# A nanobody against an AP2-like integrase N-terminal domain

The surface this nanobody covers combines strands and helices, with hydrophobic side chains lying among arginines and glutamates. It belongs to an AP2-like integrase N-terminal domain-containing protein from Phytohabitans.

Target sequence: MARLAKLVEQANLISHEPIPGTPGVLVQVQLHHDRDRGWWEVTARETRGDRRKTQQRYQSEQEAQEVLGRVYALYEGQGRWEVQNYRER

Starting nanobody: DVQLVESGGGLVQPGGSLRLSCAYSGSLSGFQIMDWYRQAPGKERELVAGIRPGLAGYADSTNYADSVKGRFTISRDSAKNTVYLQMNSLKPEDTAVYYCNAIDVFAPGNKGYWGQGTQVTVSS

Backbone model:
């Protein structure tokens, strides 16, 4: 039985000061939903430097959305968030 | 659980300097807000300085209350799990209990942690 978490939301933090030859996206944040297991997963992944990745699962969409909001607010001053919603796919 | 312990407070004359330390234990996600607050007698607790970890190789982002800009500097040493507040050109109005605060934005319920505070007294 295949277990595929579905991408629900993705956000890219776009640098205010792009450096030629490097990615303009500073961090990508993704929300996945595993419908079979019921968890919601937020992943934050850096695109430069040490390329840190942090991943956390939540038992409800509401909890995950609150986390997304806090992540977006935390780094809003360091760049511009571009958010895509995939729920209707 | 996370514990925060402030140190470095004391009695100092106007124009003097102090460096506060906030040592933390436990596990934070690396995506946390670290702030210094202060509370003077009879006043509300106020934000003094904050530091957020930089992303994708960017330097940490810092912010300061207008009343301390140019005099106070927040920094961190992640290898020592410590945040610092360098306080220069101290004034009697800086007298307060100083608190370290951490918020891990990935923690469920937006958990915040506080230290017990360290007293700073600026007096002749």
């Amino acid at each position: 039985m295949a277990r595929l978490a579905k991408l629900v939301e993705q956000a890219n933090l776009i640098s205010h000061e792009p450096i030629p030859g490097t990615p303009g996206v500073l961090v990508q944040v993704q929300l996945h939903h595993d419908r079979d297991r019921g968890w919601w997963e937020v992943t934050a992944r850096e695109t430069r430097g040490d390329r840190r990745k942090t991943q956390q699962r939540y038992q409800s969409e509401q909890e995950a959305q609150e986390v997304l909001g806090r992540v977006y607010a935390l780094y809003e001053g360091q760049g511009r968030w571009e958010v895509q919603n995939y729920r209707e796919r | 659980d996370v514990q925060l312990v402030e140190s470095g407070g004391g009695l100092v004359q106007p124009g003097g300097s102090l460096r506060l330390s906030c040592a933390y234990s436990g596990s934070l996600s690396g995506f946390q807000i670290m702030d210094w607050y202060r509370q003077a007698p009879g006043k509300e607790r106020e934000l003094v300085a904050g530091i957020r970890p930089g992303l994708a190789g960017y330097a940490d982002s810092t912010n300061y209350a207008d009343s301390v800009k140019g005099r106070f500097t927040i920094s961190r040493d992640s290898a020592k799990n410590t945040v610092y507040l360098q306080m220069n050109s101290l004034k009697p109005e800086d007298t307060a209990v100083y608190y370290c605060n951490a918020i891990d934005v990935f923690a469920p319920g937006n958990k915040g942690y506080w230290g017990q505070g360290t007293q700073v007294t600026v007096s002749s």

All structures and binding outcomes here are computed, not measured. Each mutant is compared with the reference, the best design up to that point. Numbering runs sequentially along each chain and follows no antibody scheme.

## CDR2 and CDR3 against the strands and helices

Is the Leu55Met mutant worse at binding than the starting reference? No, it is predicted to be equivalent. In CDR2, leucine rests against target Val27, Glu46 and Tyr75. Methionine, also hydrophobic but more flexible, keeps Glu46 and Tyr75, and losing Val27 seems to cost little.

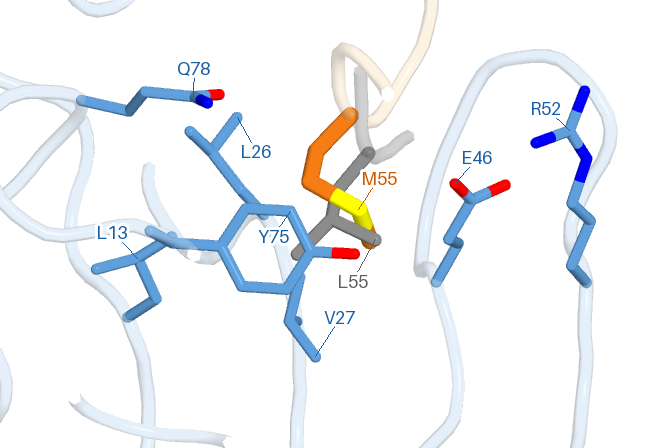
Leu55Met is shown with the old side chain in gray, the new in orange, and target residues including Val27, Glu46 and Tyr75 in blue. Dashes in these pictures mark polar contacts in a single prediction; the text counts only contacts that most of the models share.

What is the predicted effect of Phe106Ala on binding? Strongly negative. This CDR3 ring lies against target Val42, Ala44, Thr54 and Gln56 in the strands and helical Val67 and Val71, while its backbone hydrogen-bonds to target Tyr58. With alanine the binder cannot be placed reliably, which suggests that the ring is an anchor.

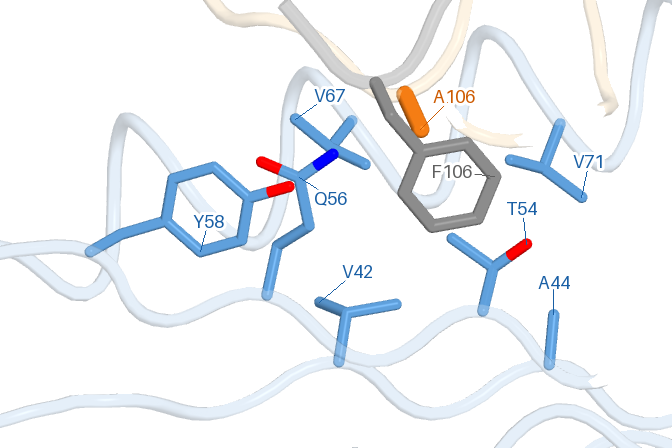
Phe106Ala is shown with target Val42, Ala44, Thr54 and Val71.

After Leu55Ile, does binding go down? No, it is predicted to stay level. Isoleucine keeps leucine's partners and adds target Leu26, so a differently branched chain of the same size appears to serve equally well.

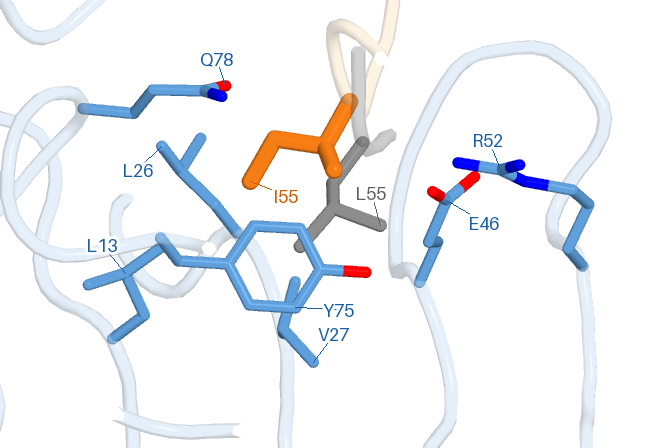
Leu55Ile is shown with target Leu26, Val27, Glu46 and Tyr75.

Would Phe106Leu hurt the binder's grip? Yes, it is predicted to hurt. Leucine keeps the backbone bond to target Tyr58 but lies against only Thr54. It probably fills the hydrophobic space less well than the ring, and new CDR2 backbone bonds to target Gln78 do not compensate.

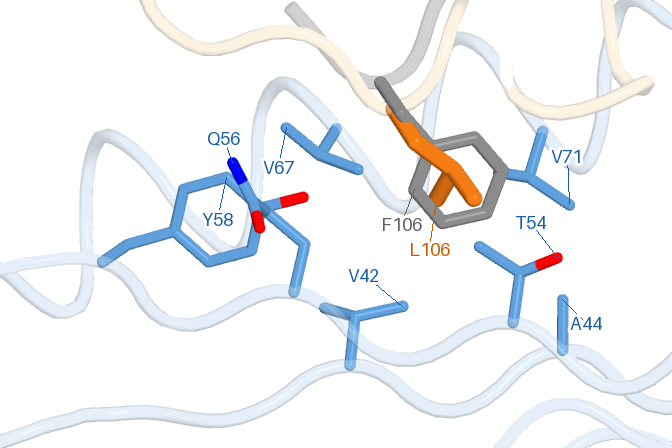
Phe106Leu is shown with target Val42, Thr54, Tyr58 and Val71.

## The helical face at target Arg70 and Leu74

Does Ile33Ala bind better or worse than the reference? Neither, the prediction is about the same. In CDR1, isoleucine leans on target Leu74, which alanine scarcely reaches. That contact may matter little, or new CDR2 backbone bonds to target Gln78 may offset its loss.

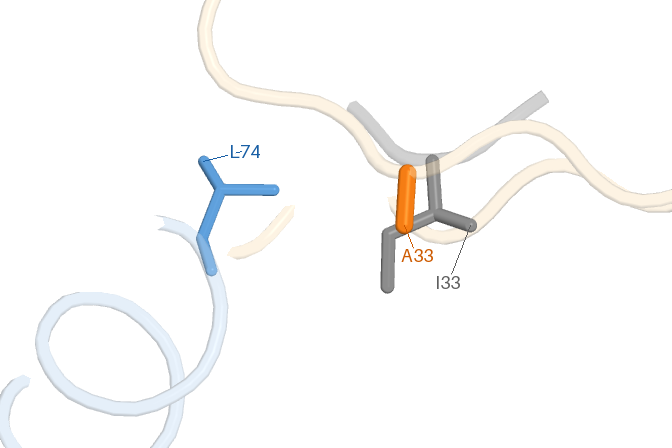
Ile33Ala is shown with target Leu74.

Does Asn110Thr compromise recognition of the target? No, modelled recognition is essentially unaffected. The CDR3 asparagine lies against target Arg70 and hydrogen-bonds to it, whereas threonine has no lasting contact. The bond looks dispensable in this design.

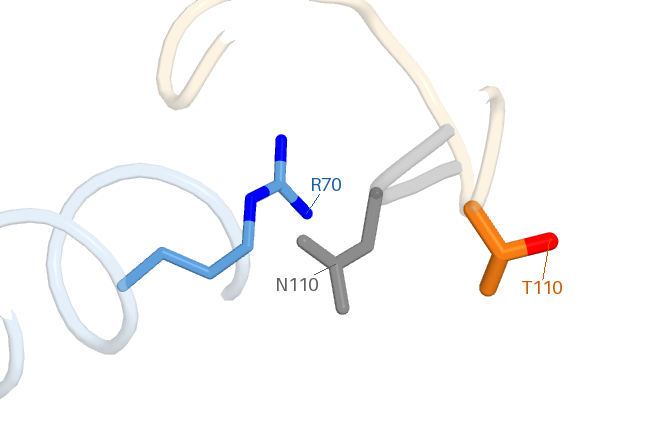
Asn110Thr is shown with target Arg70.

Is Ile33Val worse at binding than the reference? No, it is computed to be equivalent, and the starting design remains the reference. Like alanine, valine only grazes target Leu74, again suggesting that close packing from this position adds little.

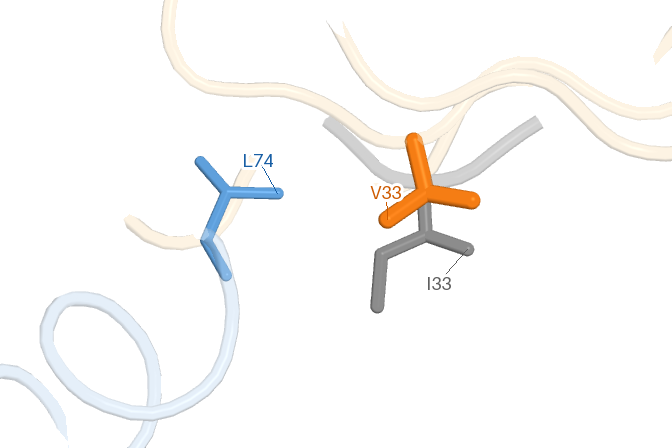
Ile33Val is shown with target Leu74.

## The charged patch and the base of CDR3

What is the predicted effect of Gly30Arg? Positive. Glycine in CDR1 hardly meets target Arg52, while arginine reaches both it and target Glu46, forming a salt bridge with the glutamate. That attraction and the added packing plausibly outweigh having two positive charges close together. This mutant becomes the reference.

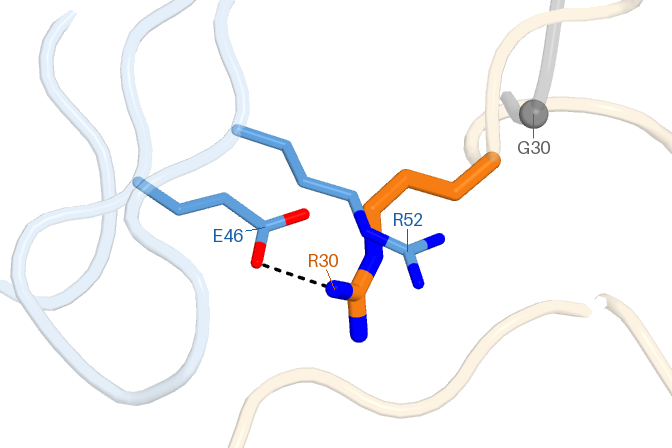
Gly30Arg is shown with target Glu46 and Arg52.

After Ile103Lys, does binding go down? No, predicted binding goes up instead. Neither residue at this CDR3 position touches the target consistently, so the contacts do not explain the gain. Lys103 joins Arg30 in the reference.

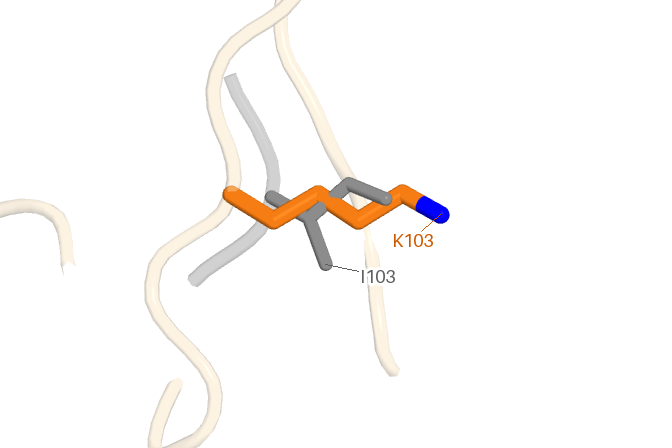
Ile103Lys is shown with no target residue near enough to draw.

Would Ala56Leu hurt binding? Yes, it is expected to. Both side chains sit in CDR2 against Arg48 in a target loop. The extra bulk finds no new partner and may be awkward to accommodate, though the contacts show no clear cause.

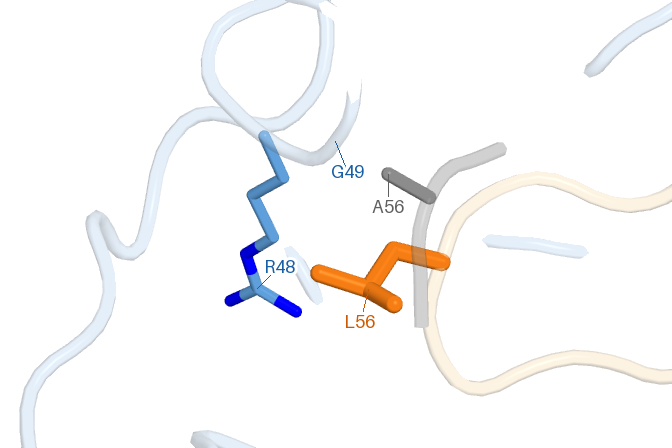
Ala56Leu is shown with target Arg48 and Gly49.

## The middle of CDR3

Does Phe106Ala bind better or worse when made in the current reference? Far worse: predicted binding drops sharply. Alanine keeps target Thr54 and the backbone bond to target Tyr58, but loses Val42, Ala44 and Val71. This points to hydrophobic packing as the ring's main contribution.

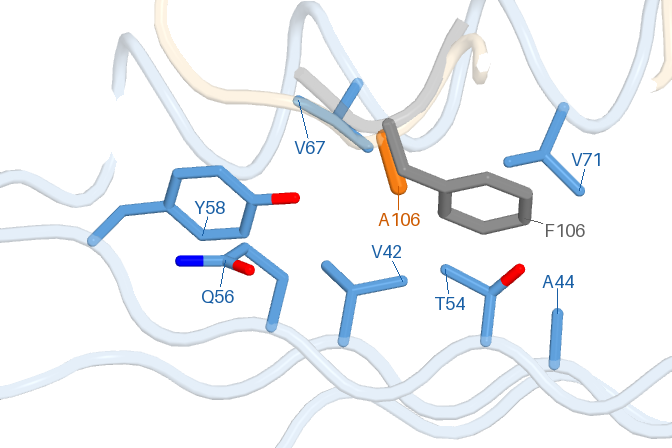
Phe106Ala is shown with target Val42, Ala44, Tyr58 and Val71.

Does Phe106Trp compromise recognition? Yes, modelled recognition suffers. Tryptophan retains all of phenylalanine's partners and adds target Thr43, although binder Pro108 leaves target Gln56. With smaller and larger replacements both falling short, the site seems to prefer phenylalanine's particular size and shape.

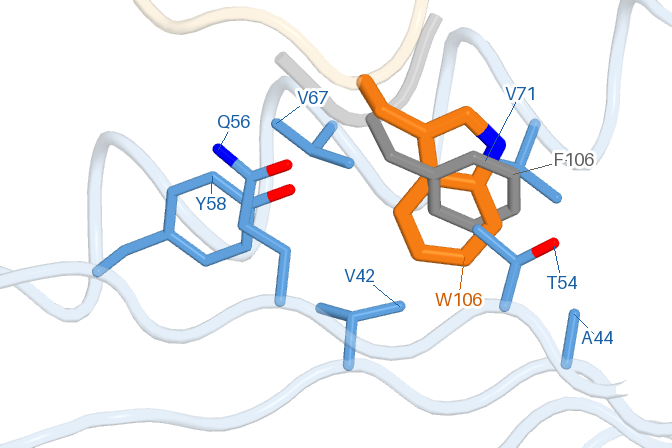
Phe106Trp is shown with target Val42, Ala44, Gln56 and Val71.

Is Val105Gly worse at binding than the reference? Yes, it is predicted to be much worse. The backbone bond to target Arg70 survives, but binder Gln32 loses target Leu74, and binder Leu55 loses target Leu26 and its backbone bond to Gln78. Branched valine restricts the backbone, so glycine may loosen CDR3 beside Phe106 and shift how the other loops sit.

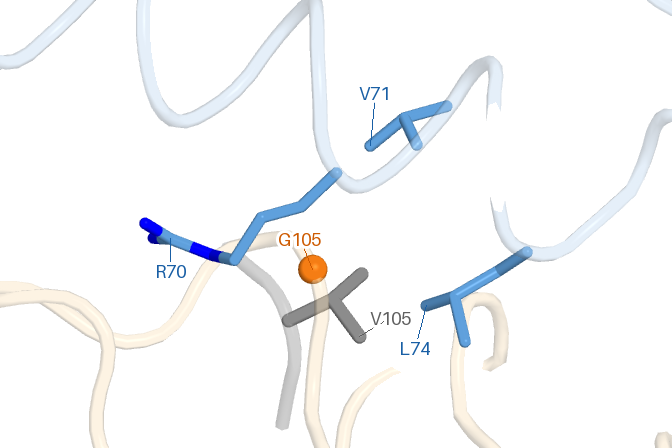
Val105Gly is shown with target Arg70, Val71 and Leu74.

## The surrounding contacts of the three loops

What is the predicted effect of Ile33Phe? Negative. The ring settles against target Leu74, which isoleucine only brushes in this reference, while binder Gln32 loses its contact there. Since smaller residues are tolerated in the starting design, the ring may be crowding its neighbor.

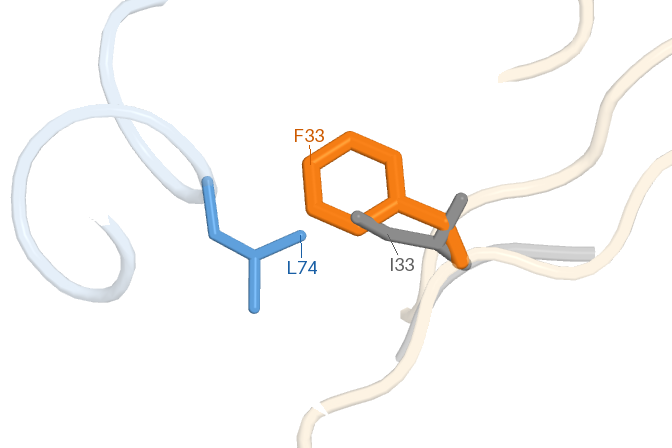
Ile33Phe is shown with target Leu74.

After Leu55Phe, does binding go down? Yes, it is computed to fall. Phenylalanine still touches target Val27, Tyr75 and Gln78, but gives up Leu26, Glu46 and the backbone bond to Gln78. A rigid ring apparently fits less well than leucine, isoleucine or methionine.

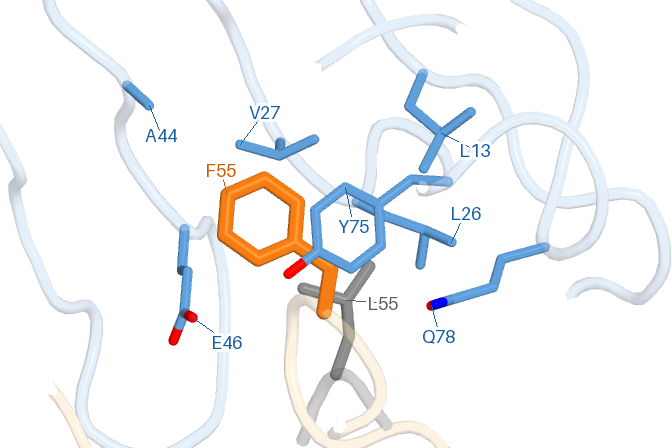
Leu55Phe is shown with target Leu26, Val27, Tyr75 and Gln78.

Would Asn110Asp hurt binding? Yes, it is predicted to. Although its charge could complement target Arg70, aspartate loses asparagine's contact there, and binder Pro108 leaves target Gln56. Threonine sheds the Arg70 contact without penalty in the starting design, so the cost may come from the charge or the changed background.

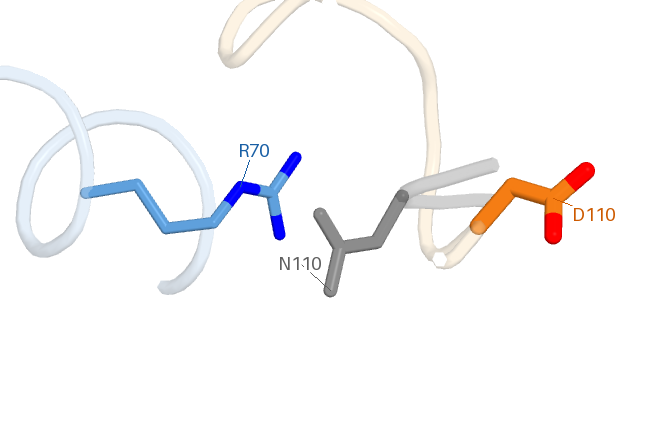
Asn110Asp is shown with target Arg70.

Does Arg30Asp bind better or worse than the reference? Worse, with a large predicted drop. Arg30 has no persistent target contact in this reference, so a broken salt bridge is too simple an explanation. Aspartate touches target Arg52, while CDR2 loses hydrogen bonds to target Gln78 and Ser15. Repulsion from target Glu46 is one possible cause.

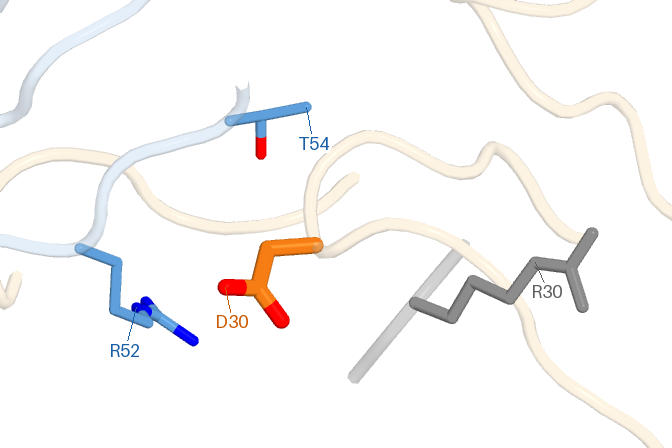
Arg30Asp is shown with target Arg52 and Thr54.

Does Tyr58Val, in the binder's CDR2, compromise recognition? No, predicted recognition improves. Tyrosine hydrogen-bonds to target Ser15 and Arg48 and rests on Leu26. Valine gives up those bonds, keeps Leu26 and takes over packing against target Gln78 from binder Leu55. The compact side chain may seat the loop more comfortably, and it is carried forward.

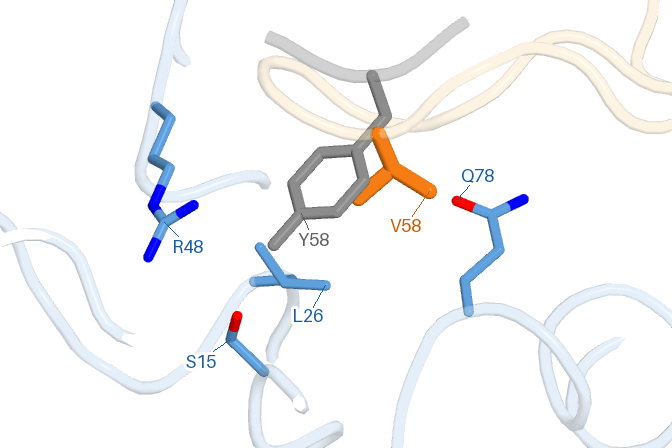
Tyr58Val is shown with target Ser15, Leu26, Arg48 and Gln78.

## The whole interface

The best design combines Gly30Arg, Tyr58Val and Ile103Lys. It is predicted to bind far better than the starting nanobody, and its interface is modelled with confidence.

Final sequence: DVQLVESGGGLVQPGGSLRLSCAYSGSLSRFQIMDWYRQAPGKERELVAGIRPGLAGVADSTNYADSVKGRFTISRDSAKNTVYLQMNSLKPEDTAVYYCNAKDVFAPGNKGYWGQGTQVTVSS

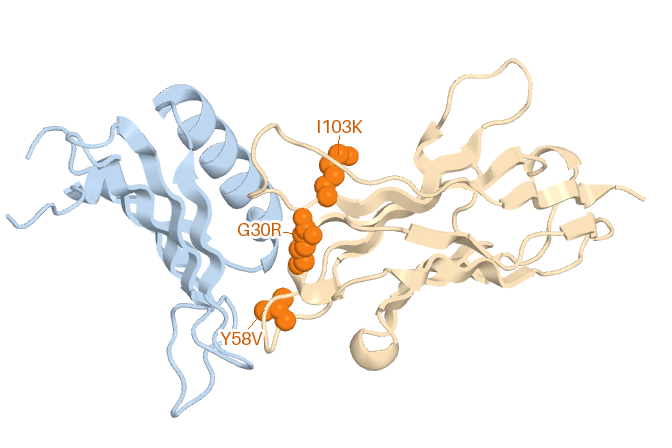
The final complex is shown with the target in pale blue, the binder in pale orange and the replaced side chains as orange spheres.

The predictions favor a binder anchored by Phe106 against target Val42, Ala44, Thr54 and Val71, with binder Val105 alongside, its backbone bonded to target Arg70. In CDR2 they favor a medium-sized, nonaromatic hydrophobic residue at 55, alanine over leucine at 56, and valine over tyrosine at 58. They also prefer positively charged Arg30 and Lys103 on the binder, although neither holds a steady target contact in the final model.

Binder position 33 tolerates smaller side chains and position 110 tolerates threonine, at least in the starting design. The predictions argue against shrinking or enlarging the side chain at 106, glycine at 105, phenylalanine at 33 or 55, and aspartate at 30 or 110.